# Fitting a nanobody to a DUF1579 family protein

The nanobody covers a patch of β-strands and adjoining loops on a DUF1579 family protein from Sphingobacteriaceae. Methionines, valines and tryptophan give this surface a nonpolar middle, bordered by acids, amides and an arginine. All structures and outcomes here are computed predictions, and none comes from an experiment.

Target sequence: MSNAINDLSFLIGKWQTSGNVLTTADSPAITINGTDSYAWVSGGQFILHTVDVLMGDNQVELVEVIGYDKESNKFIMYAFDSEGQHNTMFATSDAPNELSITDENMRSFLNAKNDGKTMTALWERSDDSINWLPWMDMHFTKIS

Starting nanobody: EVQLVESGGGLVQAGGSLRLSCVASGIFRGYHQNAWYRQPPGNERDWVATIFWGVTIYADSVKGRFTVSRDNAKNTLYLQMNSLEPEDTATYYCWDIPRDIWGQGTLVTVSS

A model of the two together, with the target as the first chain:
């Protein structure tokens, strides 16, 4: 059987990114513009995701390594941010061209469309894991 | 259950600096939005700064003077306040947005 990480091959490439950090009751919406790239690394066993965007006036640089854990049947996403923090999230791909990322208070649904030429990602937050509020939406158009 | 406790407030003269801390009893995750708000005497809470996943954003009134940061190893959110003005006088609160949890606040008084 082939490596399950290959189910994420729809991510591979460089993407033009746009979107918004959505308003809370008191803070303004902030635009997102820049690039995201996904590349095979370590002999095709992992994907390196590189974020290079502006959120309002702020340059955001982040890297994420994505792998697959056979024992849990989940993808593992190791993210490293520009503040020197690191975080781990888990994900599943329950259908082609989809990635569902979850933890107890945050989730994201990523979906590719238009024959892999566009993607969307919606990030949501919840204090009870039942009622989910959007906080960031993102749109991607493939450059290469 | 996660609780947040702010500290570091006090009396400071205009032009001075203070560093506020917000200690969580649970883990601050890098992709969670955490925020500082402030409530001036007799007014509503105003947004000050938000931090999430390598992003920091600031209200115009504090941009360039205040810096939000966090240290996940210490479960602590920070607000460094420089070049303080009397208008910065307020009770400062931290917020863990996805959990919808607030601290009880720490009072900052900036004398003119």
């Amino acid at each position: 059987m082939s490596n399950a990480i290959n189910d994420l091959s729809f991510l591979i490439g460089k993407w033009q990114t746009s979107g918004n950090v959505l308003t809370t009751a008191d803070s303004p919406a902030i635009t997102i513009n820049g690039t995201d790239s996904y590349a095979w690394v370590s002999g095709g066993q992992f994907i390196l995701h590189t974020v290079d965007v502006l959120m309002g006036d702020n340059q955001v640089e982040l890297v994420e390594v994505i792998g697959y854990d056979k024992e849990s049947n989940k993808f593992i996403m190791y993210a490293f941010d520009s503040e020197g923090q690191h975080n781990t999230m888990f994900a599943t791909s329950d259908a082609p061209n989809e990635l569902s990322i979850t933890d107890e208070n945050m989730r994201s649904f990523l979906n590719a469309k238009n024959d892999g030429k566009t993607m969307t990602a919606l990030w949501e937050r919840s204090d009870d894991s039942i009622n989910w509020l959007p906080w960031m939406d993102m749109h991607f158009t493939k450059i290469s | 259950e996660v609780q947040l406790v702010e500290s570091g407030g006090g009396l400071v003269q205009a032009g001075g600096s203070l560093r506020l801390s917000c200690v969580a009893s649970g883990i601050f995750r890098g992709y969670h939005q955490n925020a500082w708000y402030r409530q001036p005497p007799g007014n509503e809470r105003d947004w000050v700064a938000t931090i999430f996943w390598g992003v920091t954003i600031y209200a115009d009134s504090v941009k360039g003077r205040f810096t939000v940061s966090r240290d996940n190893a210490k479960n602590t959110l920070y607000l460094q306040m420089n070049s303080l003005e009397p208008e910065d006088t307020a009770t400062y609160y931290c917020w863990d947005i996805p959990r919808d949890i607030w601290g009880q606040g720490t009072l900052v008084t900036v004398s003119s």

Numbering runs sequentially along each chain and follows no antibody scheme. Mutations are always in the nanobody, and each mutant is built on and compared with the baseline, the best design so far.

## 1. Y31L, G54R and T56S

In CDR1, Y31 packs against target N87, M89 and M106 and hydrogen-bonds to D103. In CDR2, G54 skims the target around E83, and T56 makes a backbone hydrogen bond to target N58.

The prediction is a large setback, with no reliable pose. Leucine cannot supply the tyrosine's hydrogen bond, but any of the three changes could be responsible.

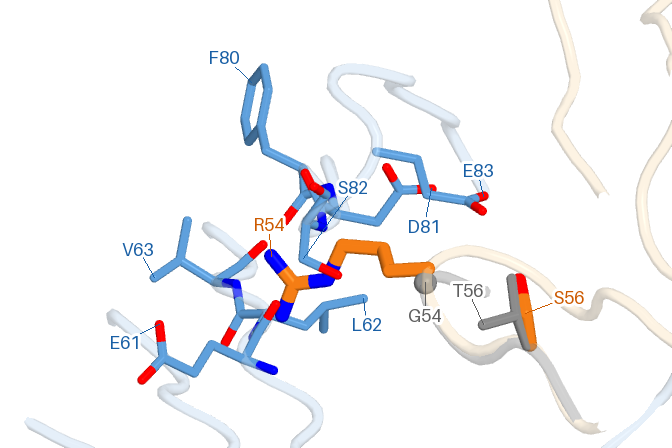
G54R and T56S overlaid on the baseline pose near target D81, S82 and E83, with old side chains gray, new ones orange and target residues blue. Only one of the repeated predictions is pictured each time, with dashes for its possible hydrogen bonds; a bond that most other predictions lack is treated as absent in the text.

## 2. R99L

R99, in CDR3, only grazes target N105 and D127. With leucine here, the nanobody is predicted to bind more loosely.

L99 rests against N105, while nanobody Y31 loses target M89 and nanobody Y37 stops packing on target D26. This acidic edge probably suits a positive charge better than a hydrocarbon.

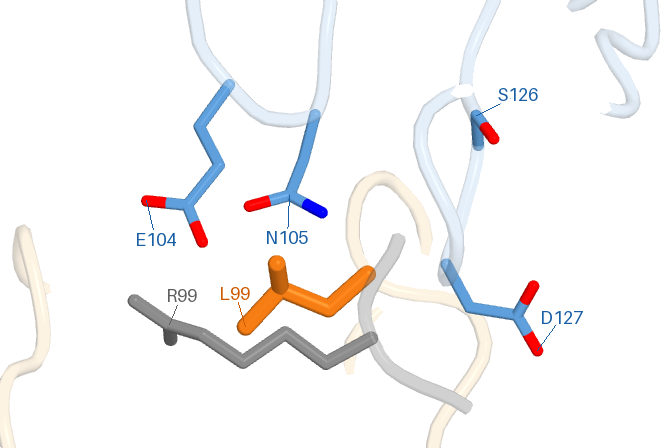
R99L beside target E104, N105 and D127.

## 3. G54D, T56S and P98A

G54 lies near target D81 and E83, T56 bonds to target N58, and P98 in CDR3 sits against target N105 and M106.

Predicted affinity falls sharply, and the model cannot place the mutant with confidence. Aspartate may be repelled by the nearby acids, and alanine may loosen CDR3, but the effects cannot be separated.

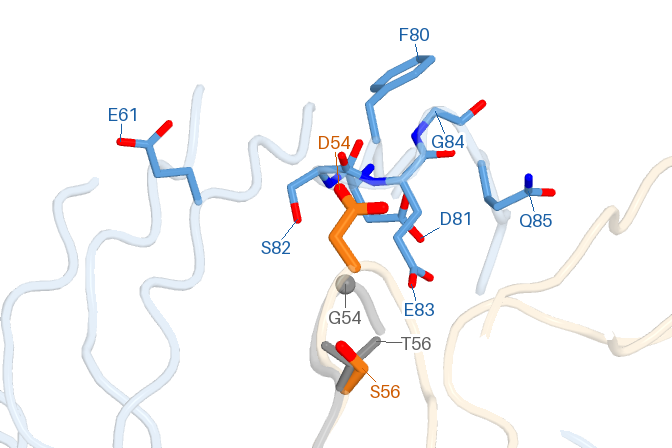
G54D and T56S overlaid on the baseline pose near target D81, S82 and E83.

## 4. Y31W and W53R

Y31 supplies packing and a hydrogen bond to target D103, while W53 in CDR2 leans on target L62.

As a result of the pair, much of the predicted affinity is lost, and no dependable pose emerges. Tryptophan lacks the tyrosine hydroxyl and arginine is a poor partner for leucine, so either could be at fault.

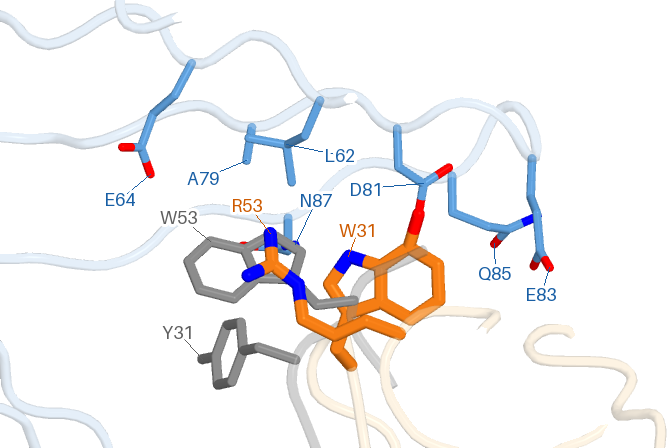
W53R and Y31W with target L62, E64, D81 and N87.

## 5. R29N, I57V and R99L

R29 in CDR1 forms a salt bridge with target D103, I57 in CDR2 touches target I30, and R99 lies near target D127.

Relative to the baseline, predicted affinity is far lower, and the pose is uncertain. R99L alone cost less, so the missing salt bridge or the shorter side chain at 57 probably adds to the damage.

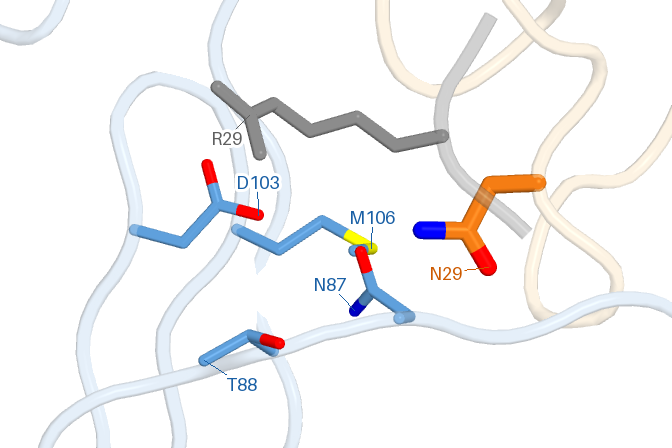
R29N near target N87, D103 and M106.

## 6. F52I

F52, in CDR2, sits on target V21, M55 and W135. In the model, isoleucine is a neutral change.

I52 keeps those partners, suggesting that this site does not require a ring. Elsewhere, nanobody R99 gains a salt bridge to target E104 and nanobody W53 leaves target L62.

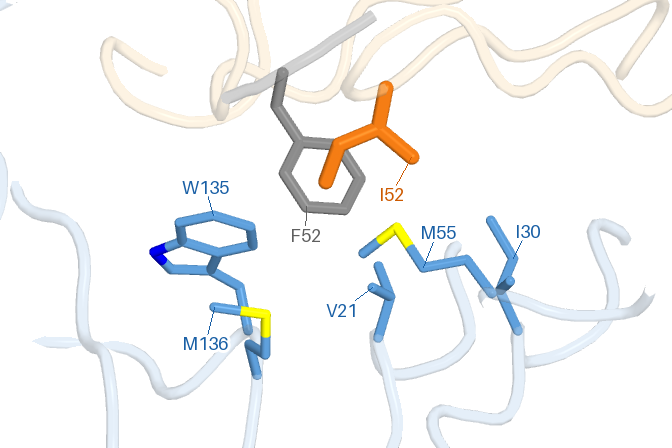
F52I against target V21, M55 and W135.

## 7. F52S and G54E

F52 covers the nonpolar patch at target V21 and M55, and G54 passes close to target D81 and E83.

This mutant is expected to bind far more loosely and has no convincing pose. Serine would leave the patch poorly covered and glutamate would bring like charges together, though neither is tested alone.

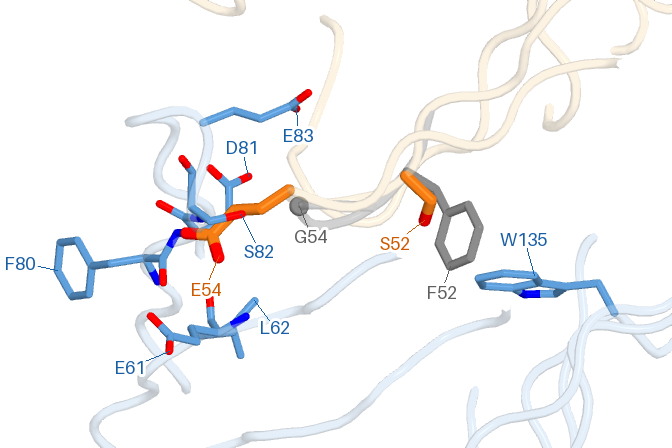
G54E and F52S overlaid on the baseline pose near target D81, E83 and W135.

## 8. I97L

I97, in CDR3, lies against target R125. With leucine, predicted affinity is about level with the baseline.

L97 keeps R125 and reaches target W135, while nanobody H32 loses target M106. The site seems indifferent to where the side chain branches.

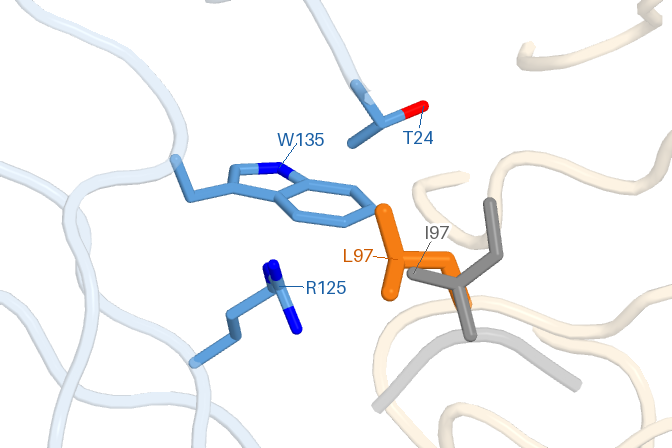
I97L among target T24, R125 and W135.

## 9. G54Q, I57F and I97N

G54 has little contact with the target, I57 touches target I30, and I97 touches target R125. Together the mutations bring a gain in predicted affinity, and this mutant becomes the baseline.

Q54 packs against target E83 and Q85, showing that a side chain can fit here. F57 spans target I30 and M55, while N97 makes only glancing contact. Nanobody Y31 and Q33 also engage target W135. Fuller coverage of the nonpolar surface is a plausible reason, but no single mutation can take the credit.

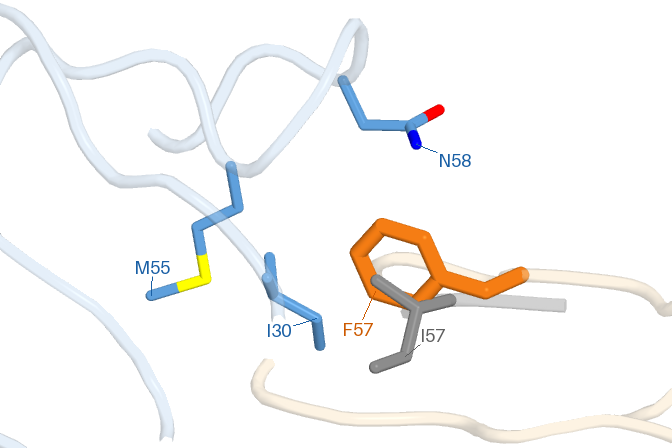
I57F with target I30, M55 and N58.

## 10. R29E, Y31L and P98G

R29 and Y31 both hold target D103, and P98 now nestles among target N105, M106, R125 and W135.

Relative to the baseline, computed affinity drops steeply, with no trustworthy pose. Glutamate would face a like charge, leucine cannot hydrogen-bond through its side chain, and glycine gives up proline's rigidity. All may contribute.

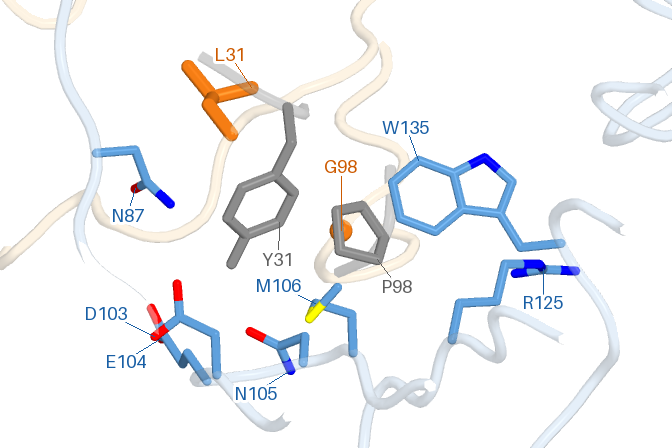
Y31L and P98G overlaid on the baseline pose near target D103, M106 and W135.

## 11. R29I and F52I

R29 pairs with target D103, and F52 contacts target V21, M55, W135 and M136.

The model reports a large setback and cannot settle on a pose. F52I was neutral on the earlier baseline, so suspicion falls on the lost salt bridge, although the background has since changed.

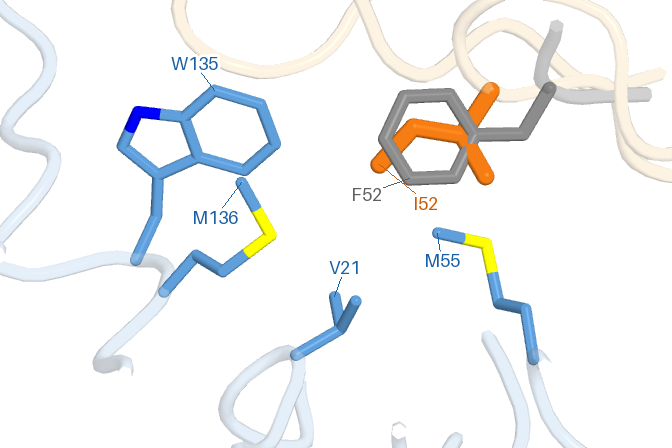
F52I near target V21, M55, W135 and M136.

## 12. F57P and P98V

F57 covers target I30 and M55, while P98 fits against target N105, M106, R125 and W135.

Binding is predicted to be much looser, and the pose is unresolved. Adding one proline and removing another could reshape both loops, besides sacrificing the aromatic contact.

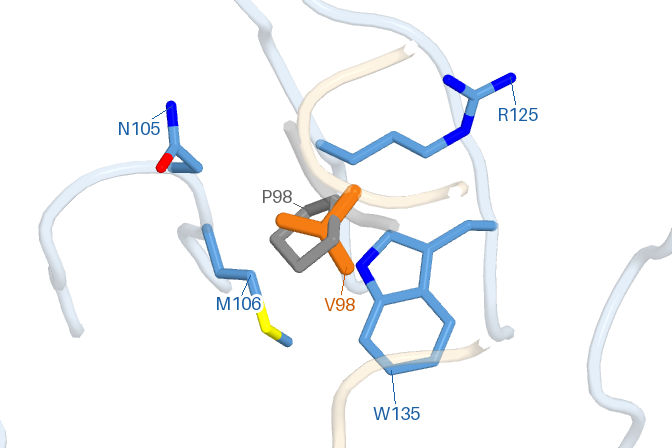
P98V near target N105, M106, R125 and W135.

## 13. N97T

N97 just brushes target T24, R125 and W135. Threonine gives a loss in predicted affinity.

T97 packs on T24 and W135, but nanobody Y31 loses W135, W95 loses T24, and F52 loses target M136. The new contacts may come at the expense of better ones.

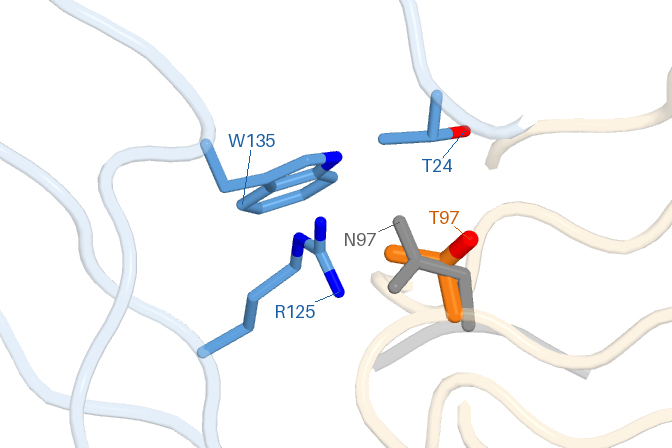
N97T among target T24, R125 and W135.

## 14. F57Q

F57 lies across target I30 and M55. As a result of the glutamine, a large share of predicted affinity is lost.

Q57 touches target P28 and I30 but leaves M55. Nanobody F52 loses target W135 and M136, and the salt bridge from nanobody R29 to target D103 breaks. A hydrophobic side chain here seems to help seat the whole interface.

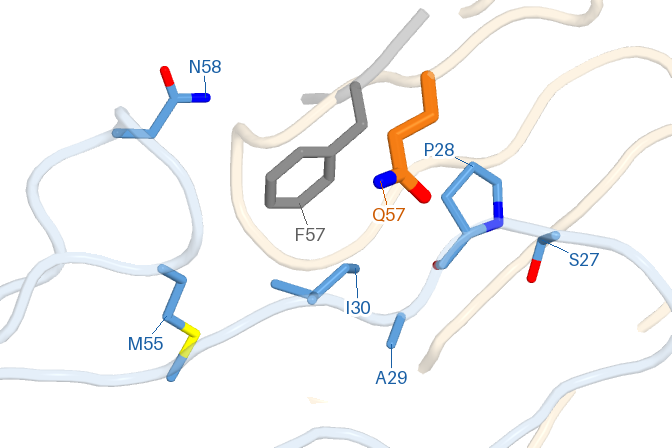
F57Q with target P28, I30 and M55.

## 15. F52L

F52 touches target V21, M55, W135 and M136. With leucine, predicted affinity is raised, and this becomes the baseline.

L52 keeps only V21 and M55. However, nanobody W53 trades target L62 for M136, Y31 reaches target W123, and T56 regains its backbone bond to target N58. Leucine's size and shape may let its neighbours settle more closely.

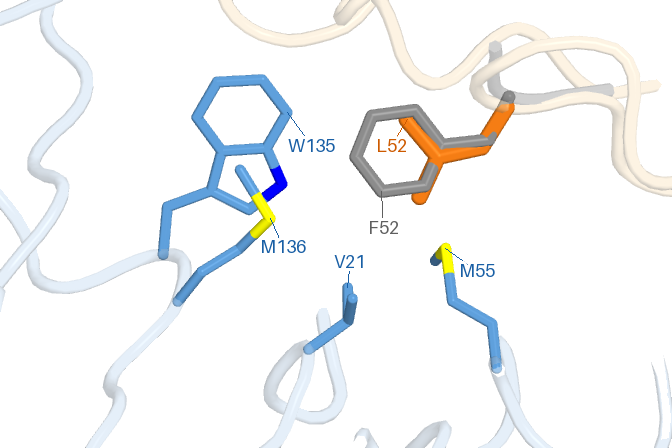
F52L against target V21, M55, W135 and M136.

## 16. D100N

D100, in CDR3, forms a salt bridge with target R125 but also sits near the like charge of target D127. The amide is predicted to be a neutral change and is not kept.

N100 hardly contacts either residue. The lost attraction and the relieved repulsion may roughly cancel.

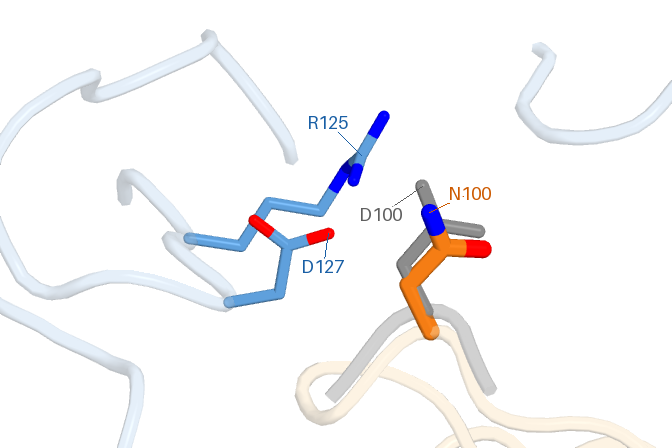
D100N near target R125 and D127.

## 17. Q54G and V55A

Q54 now hydrogen-bonds to target S82 and packs on E83, while its CDR2 neighbour V55 touches target N58 and V60. The mutant is predicted to bind more tightly, and both changes are kept.

The restored G54 makes a backbone hydrogen bond to E83, A55 keeps N58, and framework R70 gains a salt bridge to E83. Trimming the pair may allow a closer approach, though their shares are unknown.

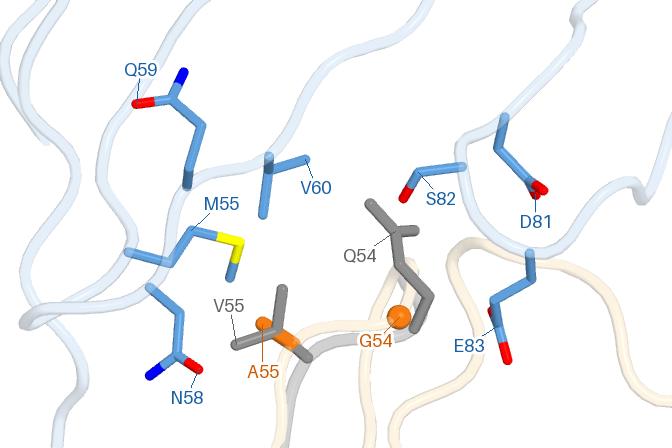
V55A and Q54G near target N58, V60, S82 and E83.

## The resulting design

The best design is mutant 17, which differs from the start by F52L, V55A, I57F and I97N. Its modelled interface is confident, and its predicted binding is far better than that of the starting nanobody.

Final sequence: EVQLVESGGGLVQAGGSLRLSCVASGIFRGYHQNAWYRQPPGNERDWVATILWGATFYADSVKGRFTVSRDNAKNTLYLQMNSLEPEDTATYYCWDNPRDIWGQGTLVTVSS

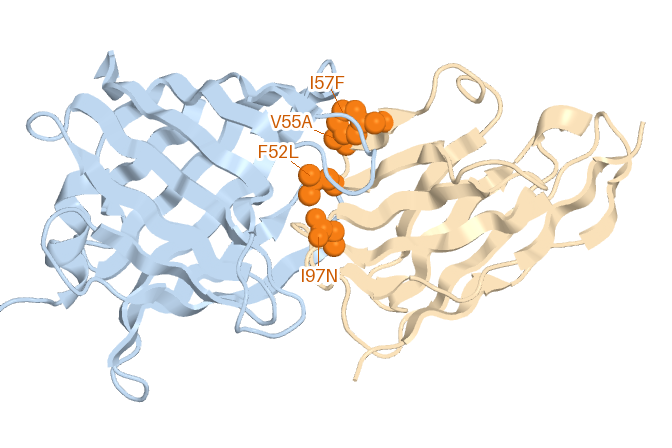
The final complex, with the target pale blue, the nanobody pale orange and side chains that differ from the start as orange spheres.

## What this target wants

The predictions favor hydrophobic cover over target V21, I30 and M55, with leucine at nanobody position 52 and phenylalanine at 57. Nanobody Y31, W53 and P98 complete the packing around target M106, W123, W135 and M136.

At the acidic rim, the favored design pairs nanobody R29 and Y31 with target D103, R99 with target E104, and R70 with target E83. Small residues at 54 and 55 suit this arrangement. Asparagine does better than threonine at 97, and position 100 accepts either aspartate or asparagine.

The models argue most directly against glutamine at 57 and leucine at 99. Charges at 54, serine at 52 and replacements of R29, Y31, W53, T56 or P98 also look risky, though these appear only in combination with other mutations.